Fitting a minibinder to a Burkholderiales thioesterase domain-containing protein

A phenylalanine on a beta strand is the landmark of this site on a thioesterase domain-containing protein from Burkholderiales. Nearby, a helical stretch presents proline, valine and leucine, with charged residues around the rim. The structures and binding outcomes described here were all computed, and none was measured.

Target sequence: MSSGAPHRHAEAVAFRLPPDRLVARLAGFNQRREVSWFGLEGAFEGQGDAVVRFVRVDAGVLGGGGTAAINGGVIAAGFDAACVLAAAAQFEAEVVVTLTLQVQYLRLARVGPGLEFRAQVSKSVRHLCFVQAQLIDRDDHAFKTLASAMATLAPG

Starting minibinder, 64 residues: SNDDTIVRLTRERDRDGSDGGIVYVVDVYRKDDDGDFVRIAKLLFDDEKEGRDAYDYVLRSVES

A model of the two together, with the target as the first chain:
Amino acid sequence: MSSGAPHRHAEAVAFRLPPDRLVARLAGFNQRREVSWFGLEGAFEGQGDAVVRFVRVDAGVLGGGGTAAINGGVIAAGFDAACVLAAAAQFEAEVVVTLTLQVQYLRLARVGPGLEFRAQVSKSVRHLCFVQAQLIDRDDHAFKTLASAMATLAPG
Amino acid sequence: SNDDTIVRLTRERDRDGSDGGIVYVVDVYRKDDDGDFVRIAKLLFDDEKEGRDAYDYVLRSVES
């Protein structure tokens, strides 16, 4: 259970896997070519948060002409990754597929060490889960939402 | 015990400033094909007991 996190929704579902299985899910996730290609790393926080951060920012991650803002397509890829990671803690199956992903871009997402995607499962049933996610900067004390996403995911 | 796997528990500050939060971090490293240890998993907790319990659980699973 995450306390003091301003972007956690009220009915977030806890992870259904014990810590050793969460480690296994993270190991598989962090080895994916697409995760490495975008310079991302996933983590689990508390009892139900998936957190995805940039550990490398190449020029291709940035918006046109090498601006300090993250490319909108990369933001969508980060949301997909974070939602997949959150859903991966809900099923015995190791493979999870995104069925829908909807992204709203609200503010420019400047590169910085506090930038992160946070995803929580809002409802989990046997064959489907619903995930909500936000892009925030932890160093912004107001924790303003830079972008948000909603997704549905199913075990493969 | 597994010579290719390291499990660490550390206490870190997760944001700048005088009121920054303390997090308890379980990191898991595994030796890659080149012999270097690479982080493969990170679990984060704002509660020390939760972090220590997760560390103990993961450590026992590696040692079995």
């Amino acid at each position: 259970m995450s306390s003091g996190a301003p972007h956690r929704h009220a009915e977030a579902v806890a992870f259904r896997l014990p810590p050793d299985r969460l480690v296994a899910r993270l190991a598989g996730f962090n080895q994916r070519r697409e995760v490495s290609w975008f310079g991302l790393e996933g983590a689990f926080e508390g009892q139900g948060d998936a957190v995805v951060r940039f550990v490398r920012v190449d020029a291709g991650v940035l918006g046109g002409g090498g601006t300090a803002a993250i490319n909108g397509g990369v933001i969508a890829a980060g949301f997909d990754a974070a939602c997949v990671l959150a859903a991966a803690a809900q099923f015995e199956a190791e493979v999870v597929v995104t069925l829908t992903l909807q992204v709203q871009y609200l503010r420019l997402a400047r590169v910085g060490p506090g930038l992160e995607f946070r995803a929580q499962v809002s409802k989990s049933v046997r064959h489907l889960c619903f995930v909500q996610a936000q892009l925030i900067d932890r160093d912004d004390h107001a924790f303003k939402t830079l972008a948000s996403a909603m997704a549905t995911l199913a075990p493969g | 015990s597994n010579d290719d796997t390291i499990v660490r528990l550390t206490r870190e500050r997760d944001r700048d400033g005088s009121d920054g939060g303390i997090v308890y971090v379980v990191d898991v490293y595994r030796k890659d094909d080149d012999g270097d240890f690479v982080r493969i998993a990170k679990l984060l907790f704002d509660d020390e007991k939760e972090g220590r319990d997760a560390y103990d659980y993961v450590l026992r699973s590696v040692e079995s």

At the start, the binder's third strand paired with the target's backbone, Lys42 and Leu44 hydrogen bonding to target Phe44, and Leu44 also to target Gly46. Binder Arg39 formed a salt bridge with target Glu41, while the binder's helix rested against target Pro19, Asp20 and Val23. Each step below applied mutations to the running best binder, initially this design.

Step 1. For the p.Arg15Lys and p.Glu50Leu variant, predicted binding strength shrank. In a binder loop, Arg15 had grazed target Arg138 and Asp139, whereas lysine found no lasting partner. On the helix, Leu50 lay more closely against target Gln47 than glutamate had, but leucine cannot hydrogen bond to that amide, so the closeness may have been worth little.

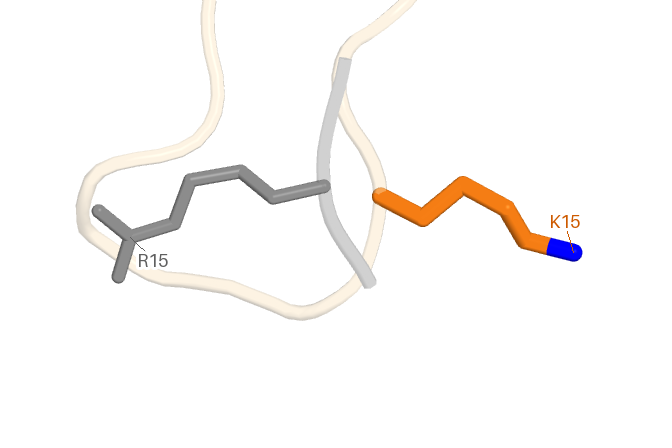
p.Arg15Lys, with the old binder overlaid on the new pose, the old side chain gray and the new orange; target residues, blue elsewhere, are too distant to draw. Dashes in these pictures mark polar contacts in a single prediction; the text counts only contacts that most of the models share.

Step 2. When p.Asp14Glu, p.Ala41Trp, p.Leu43Tyr and p.Glu50Leu were introduced, the modelled complex was far weaker. The variant could not be placed reliably. On the pairing strand, Ala41 had nestled against target Val23 and Leu26, and Leu43 against target Phe44. Two large rings there plausibly held the backbones apart.

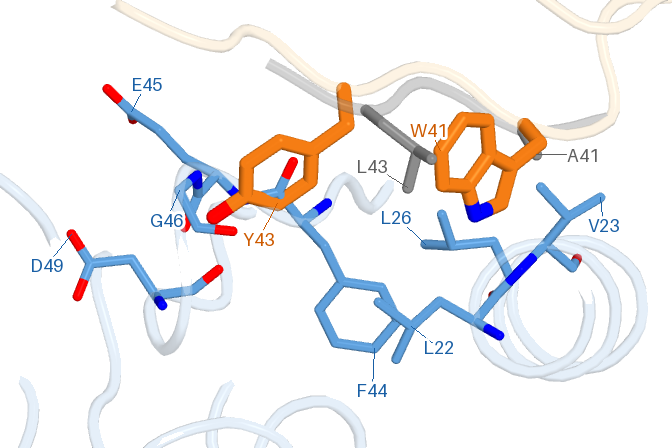
p.Ala41Trp and p.Leu43Tyr overlaid on the earlier pose, beside target Val23, Leu26 and Phe44.

Step 3. The predicted consequence of p.Arg39Phe, p.Lys42Leu, p.Asp46Asn and p.Glu50Arg for complex formation was a large loss. No trustworthy arrangement emerged. Phenylalanine could not replace the salt bridge from binder Arg39 to target Glu41, a plausible cause, although all four mutations altered charge and none was tested alone.

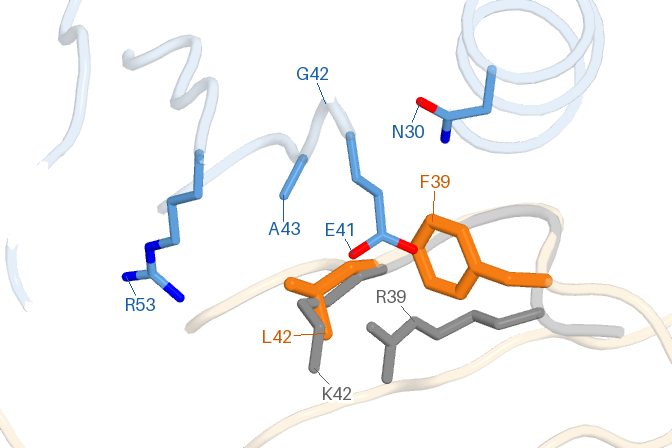
p.Lys42Leu and p.Arg39Phe overlaid on the earlier pose, near target Asn30, Glu41 and Ala43.

Step 4. Together, p.Asp16Tyr, p.Ile40Val, p.Lys42Arg and p.Phe45Tyr yielded a binder predicted to grip the target more firmly than the running best. Binder Asp16 had sat near the likewise negative target Asp139; tyrosine removed that likely repulsion and leaned on target Arg138. Binder Tyr45 settled against target Gly46, and binder Glu50 gained a hydrogen bond to target Gln47. Positions 40 and 42 kept their contacts, so the tyrosines seemed the likelier contributors, though neither was isolated. All four mutations were carried forward.

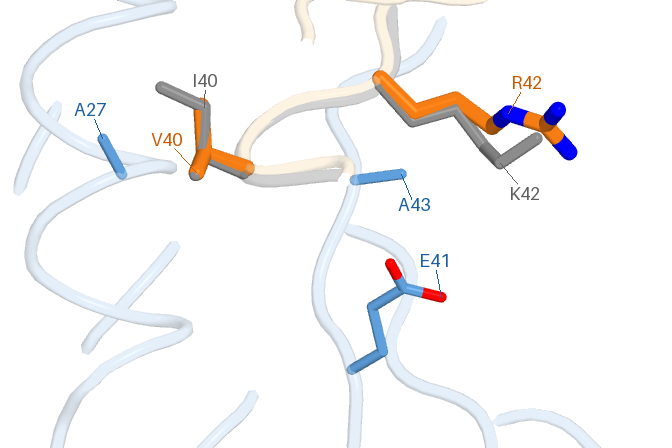
p.Ile40Val and p.Lys42Arg with target Ala27, Glu41 and Ala43.

Step 5. Computed for p.Tyr45Lys with p.Tyr57Phe: much weaker binding. Binder Lys45 traded packing against target Gly46 for a hydrogen bond to its backbone, while the helix's Phe57 still met target Pro18, Pro19 and Asp20. A flat ring may cover glycine better than a flexible lysine does, though losing the hydroxyl at 57 could also have mattered.

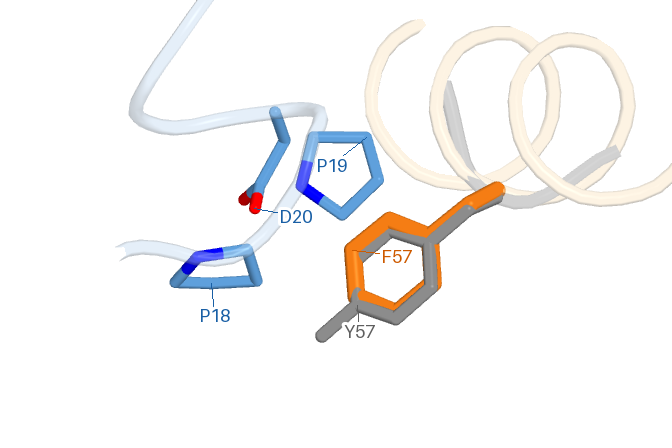
p.Tyr57Phe with target Pro18, Pro19 and Asp20.

Step 6. For the variant with p.Ser18Tyr, p.Arg30Leu, p.Ala41Gly and p.Tyr57Ile, predicted binding strength persisted at about the same level. Binder Tyr18 reached target Ser3 and Ala5, and binder Leu43 reached target Pro19. Meanwhile, Gly41 gave up alanine's snug fit against target Val23 and Leu26, and binder Ile57 missed target Pro18. Gains and losses may have cancelled, and the running best stayed.

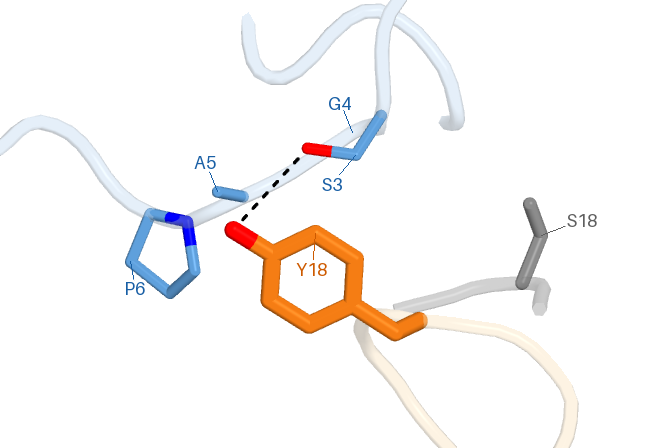
p.Ser18Tyr near target Ser3 and Ala5, with the old binder overlaid on the new pose.

Step 7. When p.Ser18Ala and p.Val58Met were introduced, the predicted complex was weaker. Loop position 18 had no lasting contact either way. On the helix, Met58 kept valine's contacts with target Pro19 and Val23 and added target Asp20. A flexible, greasy chain beside a carboxylate may have suited this spot less than compact valine.

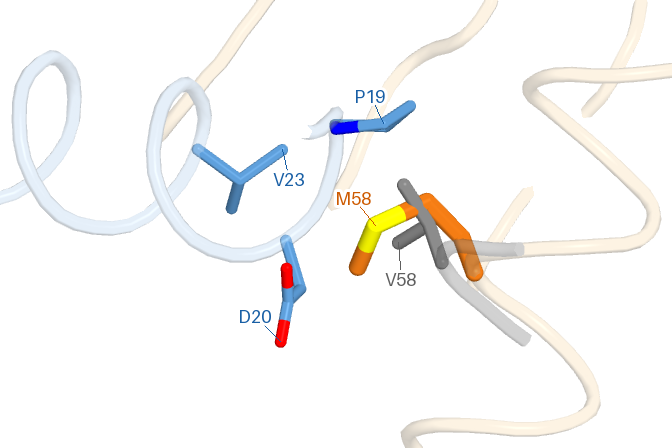
p.Val58Met with target Pro19, Asp20 and Val23.

Step 8. The computed effect of p.Arg39Leu, p.Ala41Thr, p.Arg42Asn and p.Glu50Arg on complex formation was a large loss. The binder's position became uncertain, leaving only the old contacts as clues. The mutations removed the positive partner of target Glu41, replaced the glutamate bonded to target Gln47, and put a branched, polar side chain where alanine had met target Val23 and Leu26.

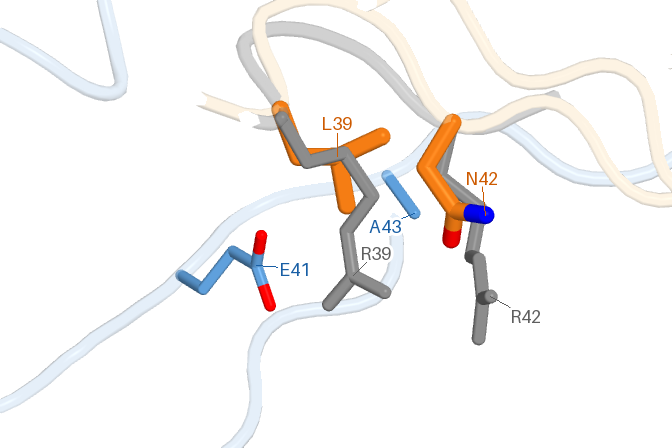
p.Arg42Asn and p.Arg39Leu overlaid on the earlier pose, beside target Glu41 and Ala43.

Step 9. Combining p.Ser18Tyr and p.Val58Ile yielded a binder expected to grip about as firmly as the running best. Binder Ile58 covered target Pro19 and Val23, as the similarly branched valine had. Binder Tyr18 found target Phe143, and binder Leu43 added target Leu22 and Leu26. The extra contacts brought no evident benefit, and neither mutation was kept.

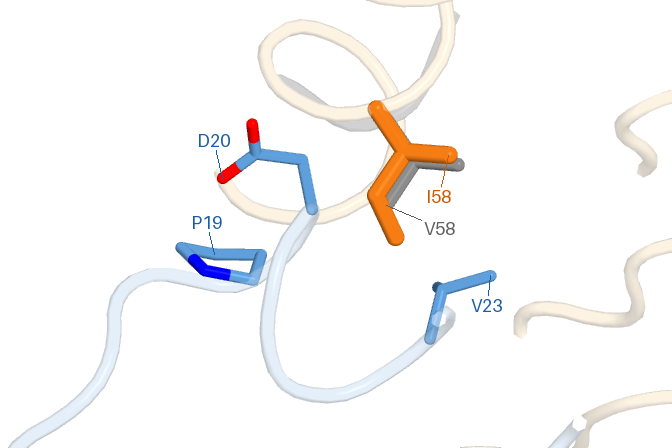
p.Val58Ile with target Pro19, Asp20 and Val23.

Step 10. Computed for p.Gly17Tyr, p.Val28Phe, p.Arg42Trp and p.Leu44Arg: far weaker binding. Target Glu45 gained a hydrogen bond from binder Tyr17 and a salt bridge from binder Arg44, but that arginine also approached the positive target Arg53 and Arg138. Binder Phe28 and Trp42 kept the old partners, while binder Val40 lost its backbone bond to target Ala27. Repulsion and added bulk may have outweighed the new contacts.

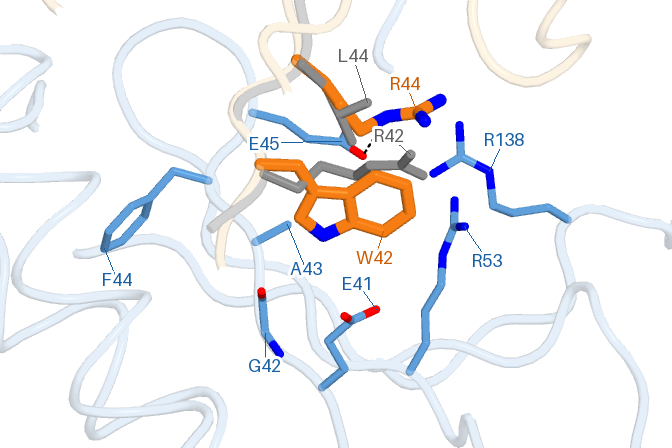
p.Leu44Arg and p.Arg42Trp with target Ala43, Glu45, Arg53 and Arg138.

Step 11. For the p.Tyr16Asp, p.Val40Tyr, p.Tyr45Leu and p.Tyr57Phe variant, predicted binding strength shrank sharply. There was no dependable structure to inspect. The binder had lost the rings lying against target Arg138 and Gly46, regained a negative charge where one had neighboured target Asp139, and added bulk facing target Ala27. Any of these could have hurt.

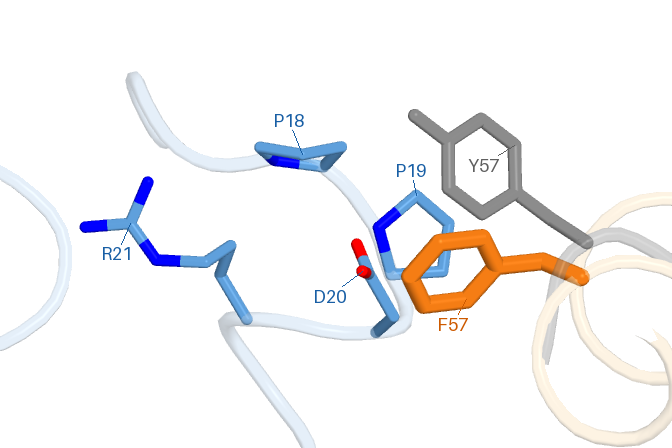
p.Tyr57Phe overlaid on the earlier pose, near target Pro18, Pro19 and Asp20.

Step 12. When p.Arg15Lys, p.Val28Leu, p.Arg30Glu and p.Ala54Ser were introduced, the modelled complex was much weaker, and its geometry was uncertain. Val28, on the binder's second strand, had touched target Val23, and Ala54 on its helix had touched target Pro19. A longer chain and a hydroxyl might have disturbed that hydrophobic fit, but the contacts did not settle the cause.

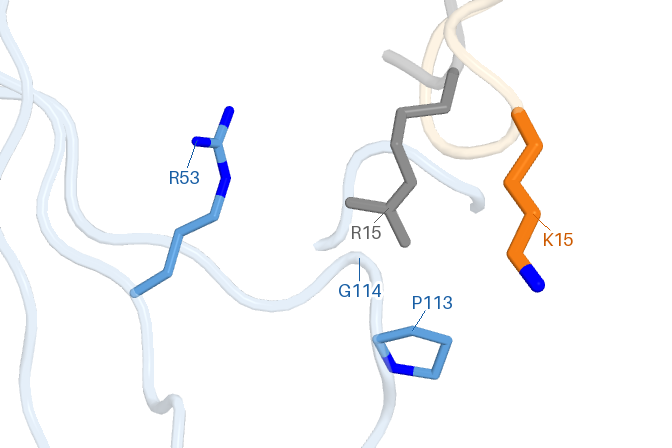
p.Arg15Lys with target Arg53, Pro113 and Gly114.

Step 13. For complex formation, p.Ala41Met, p.Arg42Ile, p.Leu44Phe and p.Tyr57Ala meant a large predicted loss. No convincing placement remained. Methionine may have overfilled the space by target Val23 and Leu26, while alanine was probably too short to replace the tyrosine covering target Pro18, Pro19 and Asp20.

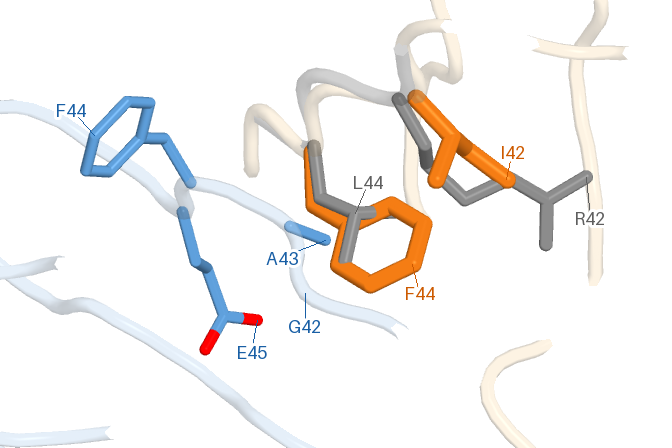
p.Leu44Phe and p.Arg42Ile overlaid on the earlier pose, along target Ala43, Phe44 and Glu45.

Step 14. Pairing p.Ala41Leu with p.Arg42Asp yielded a binder predicted to grip far less firmly than the running best. Its new contacts could not be assigned. Crowding at binder position 41 was again a suspect. Aspartate, a poor strand former, may also have unsettled the backbone pairing with target Phe44 or been repelled by target Glu41.

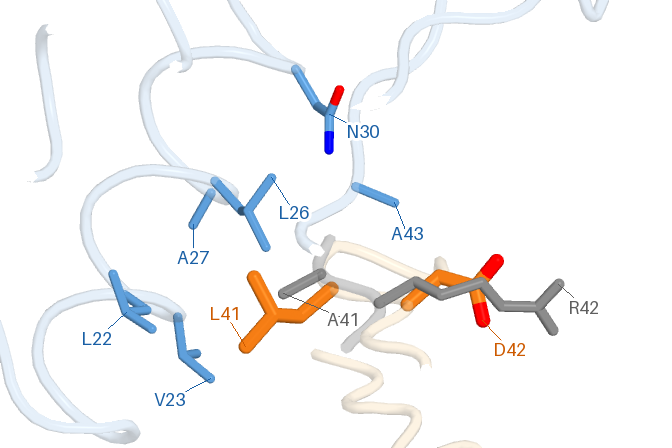
p.Ala41Leu and p.Arg42Asp overlaid on the earlier pose, near target Val23, Leu26 and Ala43.

Step 15. Computed for p.Arg42Leu, p.Leu44Ile, p.Glu50Asp and p.Ala54Val: essentially unaltered binding. The strand's backbone bonds survived both side-chain swaps, and binder Val54 still met target Pro19. The shorter Asp50 lost the hydrogen bond to target Gln47, and binder Ser61 left target Asp20, perhaps offset by binder Leu43 reaching target Leu22 and Leu26. Position 42 apparently needed no positive charge. The running best was unchanged.

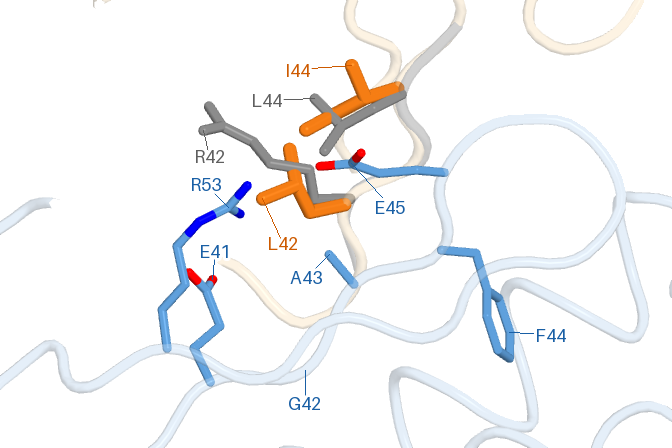
p.Leu44Ile and p.Arg42Leu with target Ala43, Phe44 and Glu45.

Step 16. For the variant carrying p.Tyr16Phe, p.Arg30Glu, p.Val40Pro and p.Glu50Asp, predicted binding strength fell. Binder Phe16 touched target Gly114 and Asp139 as well as Arg138. However, proline has no backbone NH, and binder Pro40 lost the bond to target Ala27. Binder Glu30 also left that alanine, and the hydrogen bond to target Gln47 disappeared. These losses may have added up.

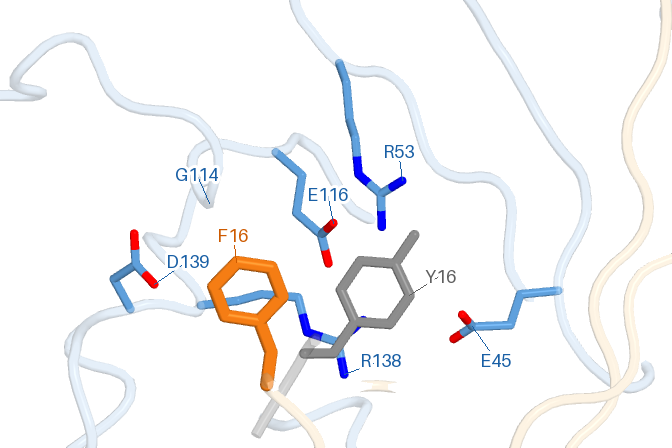
p.Tyr16Phe with target Gly114, Arg138 and Asp139.

Step 17. When p.Leu44Ser and p.Tyr57Ile were introduced, the predicted complex was tighter. Binder Ser44 kept the backbone bonds to target Phe44 and Gly46 without pressing a greasy side chain against target Glu45. Binder Ile57 released target Pro18, binder Leu43 gained target Pro19, and binder Val40 lost its backbone bond to target Ala27. Serine may have suited the charged surroundings better, though neither mutation was tested alone. Both were kept.

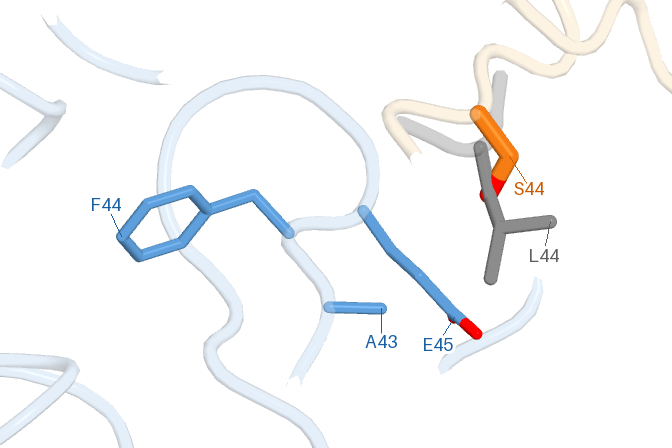
p.Leu44Ser with target Ala43, Phe44 and Glu45.

That design was the overall best, with better predicted binding than the start and a confidently modelled interface. It carried p.Asp16Tyr, p.Ile40Val, p.Lys42Arg, p.Leu44Ser, p.Phe45Tyr and p.Tyr57Ile.

Final sequence: SNDDTIVRLTRERDRYGSDGGIVYVVDVYRKDDDGDFVRVARLSYDDEKEGRDAYDIVLRSVES

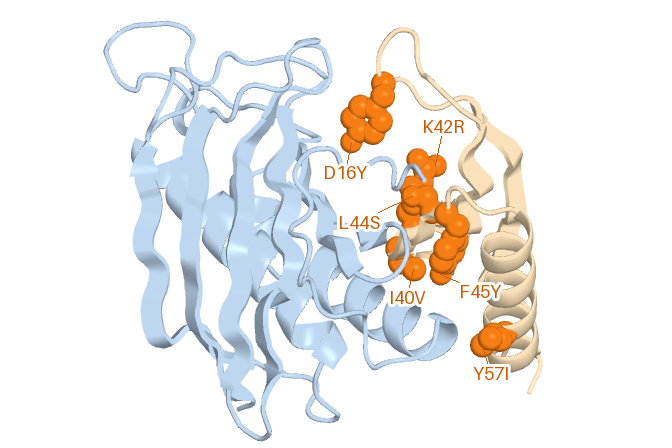
The final complex, with the target pale blue, the binder pale orange and side chains that differ from the start as orange spheres.

The predictions favored a binder whose strand paired with target Phe44 and Gly46 through the backbone at positions 42 and 44. Side chains there had some freedom: lysine, arginine or leucine served at 42, and leucine, isoleucine or, in the best design, serine at 44. Against the target's hydrophobic Pro19, Val23 and Leu26, they favored a tiny residue at binder position 41 and aliphatic ones at 28, 43, 54, 57 and 58. Around the rim, the best design set Arg39 against target Glu41, Arg15 against target Asp139, Glu50 against target Gln47, and tyrosines at 16 and 45 against target Arg138 and Gly46.

Since mutations always came in groups, the cautions are inferences. The predictions argued against anything larger than alanine at binder position 41, removing Arg39 or the ring at 45, aspartate at 16 or 42, and arginine at 44. Matching size and charge appeared to matter more than simply touching more of the target.